Substitutions in a nanobody modelled against thiamine phosphate synthase

The starting design is a 115-residue nanobody (VHH) that sits against thiamine phosphate synthase from Bacillales, mainly through its CDR2 and CDR3 loops. All structures and changes in binding described here are computed, and none has been checked by experiment.

Target sequence: MGKQLHLISDGNFTKQHLQIIKQIHRDIDFLHIREKKKTAKEIMEIIEALESIEIPLAKVIVNDRADIAVMKQCAGVQLAYHSPSMPLVKKCFSALLTGKSVHSLLEAEQAQQEGADYVLYGHLYPSRSKPGQQPRGLADLREITNVLSVPVYAIGGITPERTKEVMKAGAAGAAVMSGIWKVDNPVQTVEAYREVLDTWEGG

Starting design: EVQLVESGGGLVQTGDSLRLSCAASGSSDIINIMAWFRQAPGKQRELVARVNIFGTTNYADFAKVRFTISRDTAKQTVYLQMSSLRPEDTAVYYCAVHVLARTYWGQGTQVTVSS

Here is the predicted structure of the unmutated complex.
């Protein structure tokens, strides 16, 4: 499996997000609908809008709401600490890919033991890191990737320039949010991520 | 509509090996999970093994040591290599695929293990 790029919505999904996604969806592997303040109806409307512009629902992962993922026939669900437990979700929604957001080796190992299909590990680069300091998250990421047999995707402050060191740490890819939504040229930025991920030859 | 073609079942003796295969066709969407289940006479259908789009596998306890699931994504085919077969492995083995949130089932293939 090649190195993957996950794009995560920023909680303020609008028509502008749709226009960007229409241009870039072929360069991303999964789109996560993470809209913490939106109602079930609003989340379903987002998925319907994606469907109307022919985004494959096979690329859509819904944050927290396994029920919506099933009702709209999406690919999977992303679980966090406030979500129903992994064993229950896998029992009740067995057709979904199920990922888990984790913040430590212990959480990552537990998620794998409980049957997670992949994990997202973050935050790798805190937005207010001191200048010149290497993030602790790279060392932790390396430890997690050495122990786990399921894919580990890194999240938090990953720019195209930082993606190579994330892959060196053993990640199966990266997850990005503001690095796509809050830049002047999202299309060009996604292409930069894709270039690094596609040309990665391993260490 | 997704169609599943199972093969590889049959009558074998204790200690033999069998390889089941299941080819999926007719899906325009990515198949996220492929799995094998089995149902012995008078018992409920039970998971044997599953493999997801990332290549991660999960096995039932009885299958962990003796069975291996694999998939060929290019052929949309899932395999179950069964080794050291025992009479208690006698069952109808069903292929299942999950396309998005839907599950499609094969017709099943009989595996019979004689003493």
């Amino acid at each position: 499996m090649g190195k993957q790029l996950h794009l995560i919505s920023d909680g303020n999904f609008t028509k502008q997000h749709l226009q960007i996604i229409k241009q870039i969806h072929r360069d991303i592997d999964f789109l996560h609908i993470r809209e913490k303040k939106k109602t079930a109806k609003e989340i379903m409307e987002i998925i319907e809008a994606l469907e109307s512009i022919e985004i494959p629902l096979a690329k859509v992962i819904v944050n927290d709401r396994a029920d919506i993922a099933v009702m709209k026939q999406c690919a999977g669900v992303q679980l966090a600490y406030h979500s129903p437990s992994m064993p229950l979700v896998k029992k009740c929604f067995s057709a979904l890919l199920t990922g888990k957001s984790v913040h430590s080796l212990l959480e990552a190992e537990q998620a794998q033991q409980e049957g997670a299909d992949y994990v997202l590990y973050g935050h790798l680069y805190p937005s207010r890191s001191k200048p010149g300091q290497q993030p602790r998250g790279l060392a932790d990421l390396r430890e997690i990737t050495n122990v786990l047999s399921v894919p580990v995707y890194a999240i938090g402050g990953i720019t195209p320039e930082r993606t190579k060191e994330v892959m060196k740490a053993g990640a199966a890819g990266a997850a990005v949010m503001s690095g796509i939504w809050k830049v002047d040229n999202p299309v060009q930025t996604v292409e930069a991520y894709r270039e690094v991920l596609d040309t990665w030859e391993g260490g | 509509e997704v169609q599943l073609v199972e093969s590889g079942g049959g009558l074998v003796q204790t200690g033999d090996s069998l390889r089941l295969s299941c080819a999926a066709s007719g899906s325009s969407d990515i198949i996220n999970i492929m799995a094998w289940f089995r149902q012995a006479p008078g018992k409920q259908r039970e998971l044997v093994a599953r493999v997801n789009i990332f290549g991660t596998t999960n096995y039932a306890d009885f299958a962990k040591v003796r069975f291996t699931i694999s998939r060929d994504t290019a052929k949309q085919t899932v395999y179950l290599q069964m080794s050291s077969l025992r009479p208690e492995d006698t069952a109808v083995y069903y292929c299942a695929v999950h396309v998005l949130a839907r599950t499609y089932w094969g017709q099943g293939t009989q595996v019979t293990v004689s003493s």

Residues are numbered sequentially along each chain, not by an antibody scheme. In CDR2, F54 lies on a largely hydrophobic target patch that includes F30, L97 and Y118. Binder R50 and N52 make a salt bridge and a hydrogen bond, respectively, with target D117, although R50 also lies near the like charge of target K90. CDR3 rests against target A58, V70, Q73 and A95. Each mutant is made from, and compared with, the best design so far, called the baseline.

The first mutant is F54S/L100I/A101G. Binder F54 contacts target F30, L97, D117, Y118 and P151, while binder L100 meets target A58 and Q73, and binder A101 meets target V70. Introducing these substitutions is predicted to lower binding. The mutant cannot be placed reliably on the target. Losing the ring and the alanine methyl group may cost nonpolar contact, but the three effects cannot be separated.

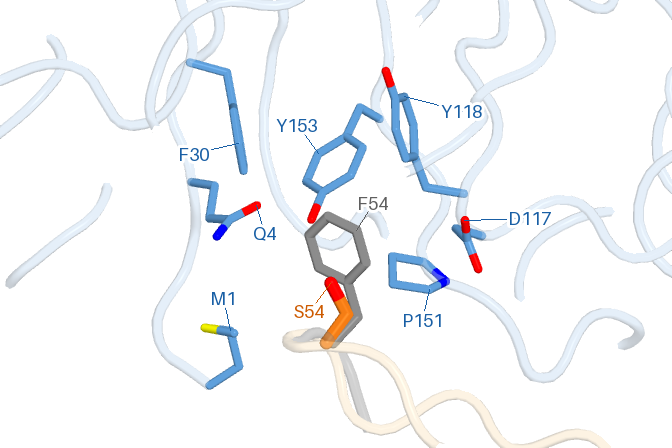
F54S laid onto the baseline pose near target F30, D117 and Y118, with the old side chain gray, the new one orange and target residues blue. Only one of the repeated predictions is pictured each time, with dashes for its possible hydrogen bonds; only those that persist from model to model count as bonds in the text.

D29F changes a binder CDR1 aspartate that makes no lasting contact with the target. The substitution is expected to weaken binding, and the position of the nanobody becomes uncertain. No lost contact explains this, though an exposed phenylalanine might disturb the loop.

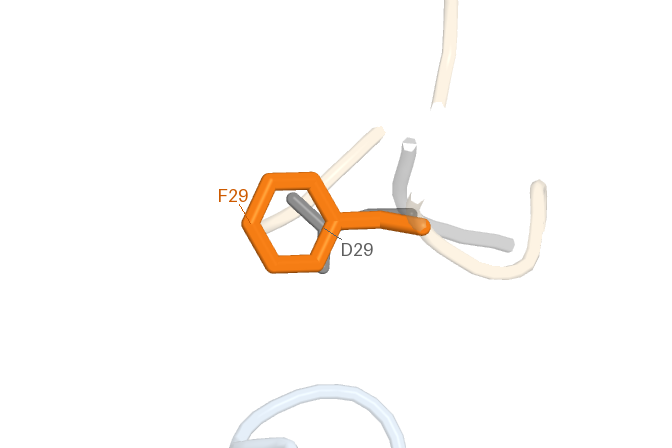
D29F, with no target residue near enough to be drawn.

R102Y replaces the CDR3 arginine that rests against target Q73. When binding is computed, this mutant binds less strongly than the baseline. Its pose is unresolved, so it is unclear whether the charge or the flexible reach of arginine is missed.

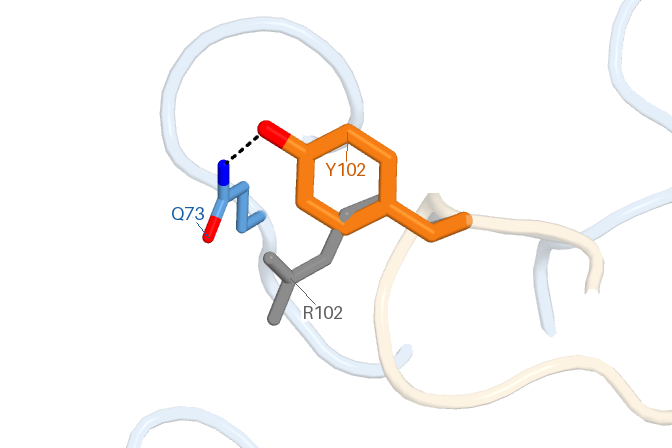
R102Y beside target Q73.

F54N exchanges the ring lying on target F30, L97 and Y118 for a small polar amide. Predicted affinity declines from the baseline, and no dependable pose emerges. This single change suggests that the patch needs nonpolar cover, which asparagine supplies poorly.

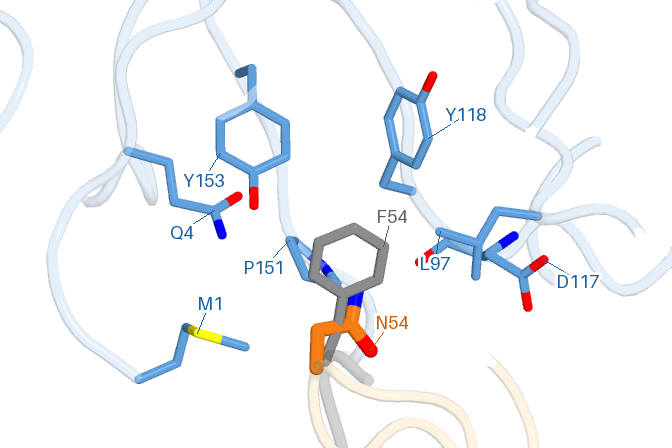
F54N superimposed on the baseline pose, near target L97, Y118 and P151.

I33V removes one carbon from a CDR1 side chain that only grazes target S94, A95, L96 and L97. Introducing it lowers modelled binding and leaves the docking in doubt. Such light contacts hardly account for the loss, so isoleucine may instead help support the binder's loops.

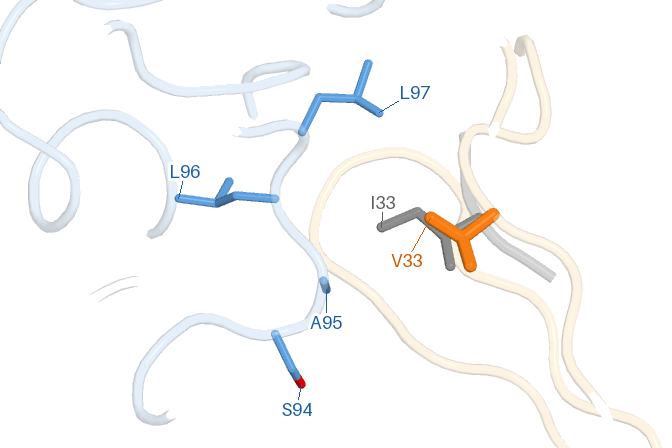
I33V beside target S94, A95, L96 and L97.

N52Y alters the CDR2 asparagine that lies against target D117 and hydrogen bonds to it. It is expected to weaken binding. No trustworthy arrangement of the complex is found. Tyrosine is probably too large to reproduce that short-range hydrogen bond.

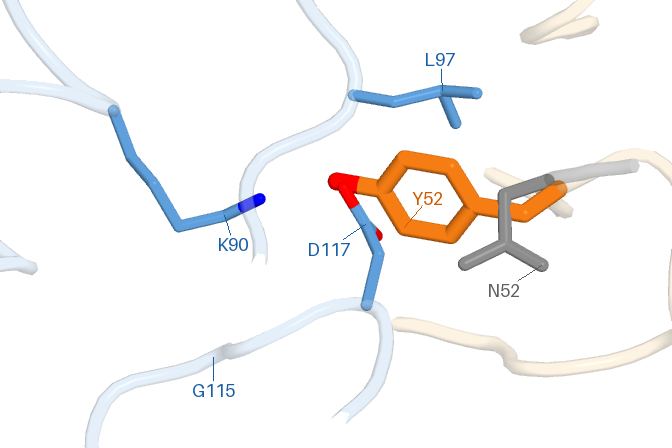
N52Y overlaid on the baseline pose, near target K90, L97 and D117.

I53R replaces a CDR2 isoleucine that touches target L97. In the model, this mutant binds more strongly than the baseline. R53 keeps the L97 contact, reaches target F30 and hydrogen bonds to the backbone of target A58, while binder N32 gains a hydrogen bond to the backbone of target A75. Arginine probably suits the site because its aliphatic stem covers nonpolar surface while its tip reaches a polar partner. I53R is carried forward.

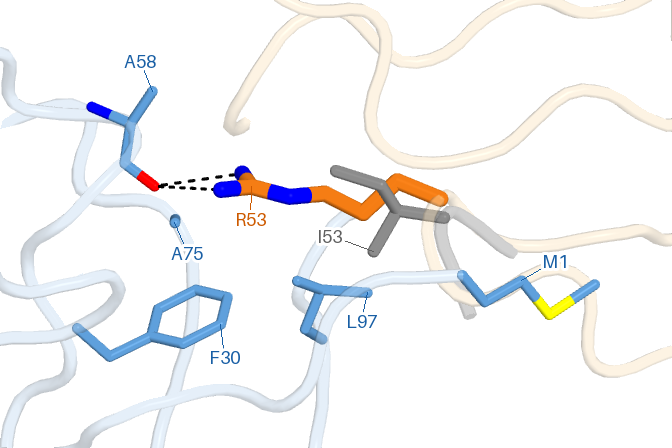
I53R among target F30, A58, A75 and L97.

R102V changes an arginine that, in this baseline, only brushes target Q73. Computed affinity falls sharply. Valine brushes Q73 too, so the contacts do not explain the result. Since tyrosine also fares poorly here, arginine may contribute through its charge or its effect on CDR3 shape.

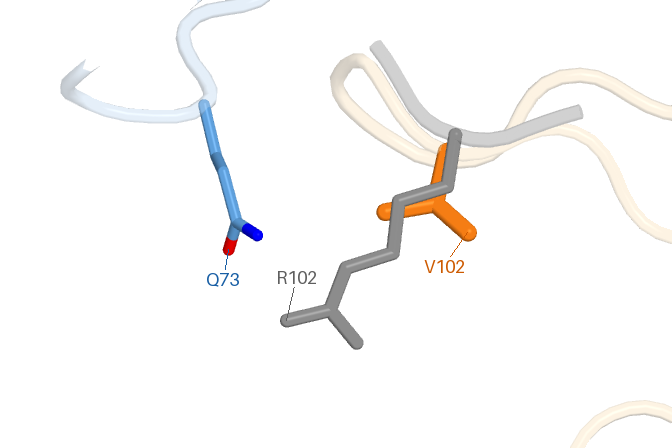
R102V beside target Q73.

N32D/N52Q/F54L alters both CDR1 and CDR2. Binder N32 hydrogen bonds to the target A75 backbone and binder N52 to target D117, and both touch target L97. Binder F54 covers target F30, L97, Y118 and P151. Introducing the three substitutions is predicted to lower binding greatly, and the pose is indeterminate. Aspartate lacks the amide donor of asparagine, and glutamine may overreach D117, but no one substitution can be held responsible.

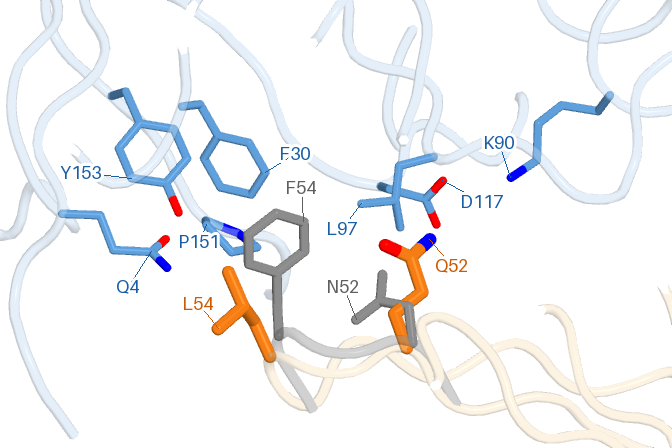
F54L and N52Q laid onto the baseline pose, near target F30, L97 and D117.

H98R replaces the CDR3 histidine resting on target A95. It is expected to weaken binding. Arginine still touches A95, but the nanobody shifts. Binder I30 now meets target K59, and binder R53 hydrogen bonds through its own backbone to target Q4 and also bonds to the backbone of target D29. The bond from binder N32 to target A75 and the salt bridge from binder R50 to target D117 are lost. A long, charged side chain may fit poorly here, with the new contacts failing to offset those losses.

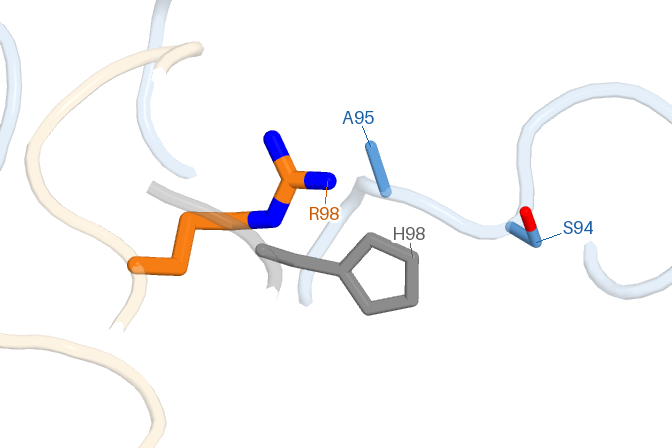
H98R beside target S94 and A95.

N52S/H98V/L100Q changes the binder asparagine that touches target L97 and bonds to D117, the histidine on target A95, and the leucine against target L57, A58 and Q73. The mutant is computed to bind more strongly than the baseline. S52 keeps the D117 hydrogen bond, V98 stays on A95, and Q100 only skims Q73. Binder F54 now reaches target Y153, and binder T56 settles against target D117 and hydrogen bonds to its backbone, although binder N32 loses its bond to target A75. Smaller side chains at 52 and 98 may let CDR2 sit closer, but the gain belongs to the set as a whole. All three substitutions are carried forward.

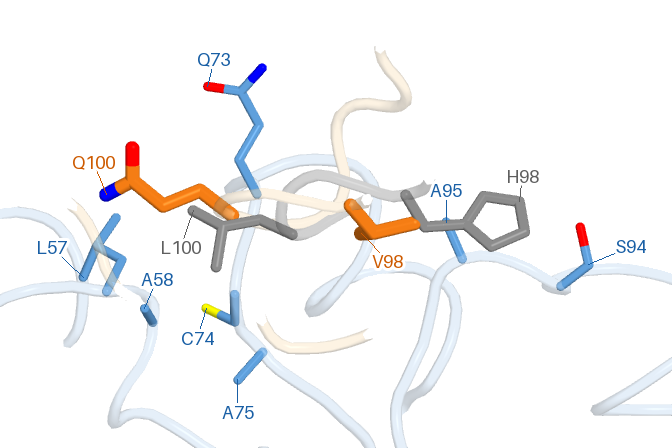
L100Q and H98V near target A58, Q73 and A95.

A101V enlarges a CDR3 alanine that now lies against target Q73. Predicted affinity improves over the baseline. Valine keeps that contact, and the neighbouring binder Q100 gains a hydrogen bond to the Q73 backbone. Binder R53 regains contact with target L97, while binder I33 loses it. The branched side chain may fill the space better and steady the loop. A101V is carried forward.

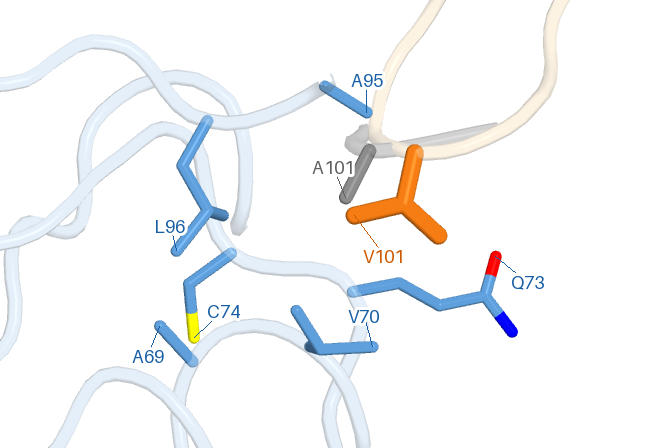
A101V near target V70, Q73 and A95.

T56R replaces the CDR2 threonine that touches target D117 and V150 and hydrogen bonds to the D117 backbone. Introducing it lowers modelled binding substantially, and the complex has no well-defined pose. Although arginine could in principle pair with the aspartate, it probably crowds the site and gives up the close backbone bond.

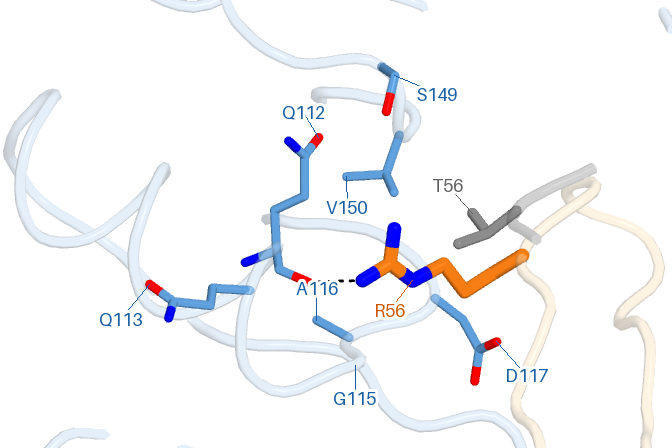
T56R near target G115, D117 and V150.

F54L is next made alone, with the ring now touching target H6, F30, L97, D117, Y118 and Y153. It is expected to leave binding about as it is. Leucine retains only F30 and Y118. Binder N32 gains hydrogen bonds to the backbones of target A75 and A95, and binder V101 reaches A95. Binder S52 loses its packing against target D117, and binder Q100 its bond to target Q73. These changes may roughly cancel, and the contrast with asparagine suggests that hydrophobicity matters more here than aromaticity. The result also casts suspicion on the other substitutions in N32D/N52Q/F54L, though that baseline differed. F54 is retained.

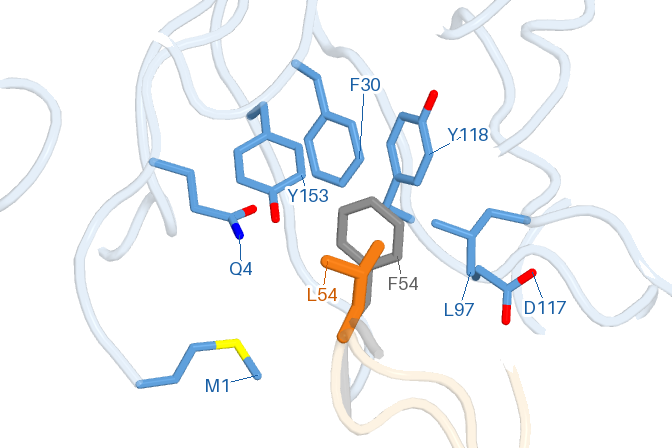
F54L among target F30, L97, Y118 and Y153.

S52V/R53A/G55R changes three CDR2 residues. Binder S52 hydrogen bonds to target D117, binder R53 covers target F30 and L97 and bonds to the A58 backbone, and binder G55 lightly touches target M1. In the calculation, this mutant binds far less strongly than the baseline and cannot be positioned with confidence. Valine and alanine lack side-chain hydrogen-bond donors, and replacing glycine may strain the turn, but their separate effects are unknown.

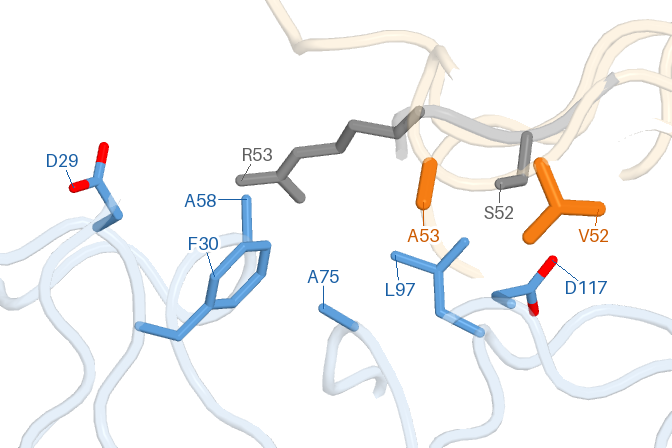
R53A and S52V overlaid on the baseline pose, near target F30, A58 and D117.

The best design overall is N52S/I53R/H98V/L100Q/A101V. It is predicted to bind far more strongly than the starting design, and its interface is modelled with confidence.

Final design: EVQLVESGGGLVQTGDSLRLSCAASGSSDIINIMAWFRQAPGKQRELVARVSRFGTTNYADFAKVRFTISRDTAKQTVYLQMSSLRPEDTAVYYCAVVVQVRTYWGQGTQVTVSS

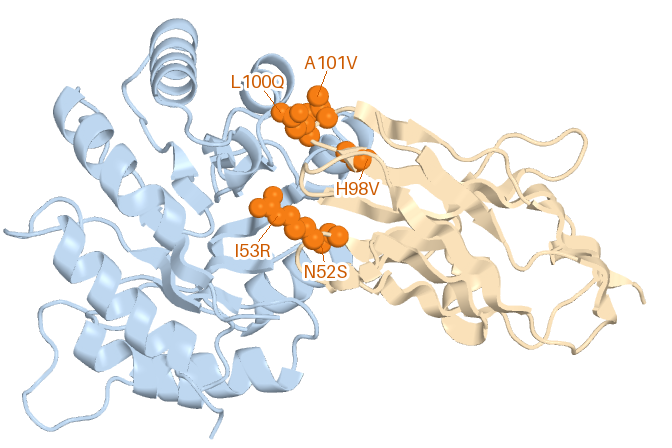
The whole final complex, with the target pale blue, the binder pale orange and side chains that differ from the start shown as orange spheres.

For this target, the predictions favor a CDR2 that covers the patch around target F30, L97 and Y118 while supplying polar partners to target D117. Binder position 54 calls for a sizeable hydrophobic side chain, either phenylalanine or leucine, and position 53 for arginine, which spans the patch and reaches the target A58 backbone. Target D117 is served by a salt bridge from binder R50 and by compact hydrogen-bonding side chains, serine at 52 and threonine at 56. In CDR3, the favored arrangement places V98 on target A95, and Q100 and V101 on target Q73. The support for S52, V98 and Q100 comes only from their combination.

The predictions argue against bulky residues at binder positions 52 and 56, a small polar residue at 54, and arginine at 98. They also favor keeping binder D29, I33 and R102, where substitutions reduce computed binding even though the original side chains touch the target little or not at all.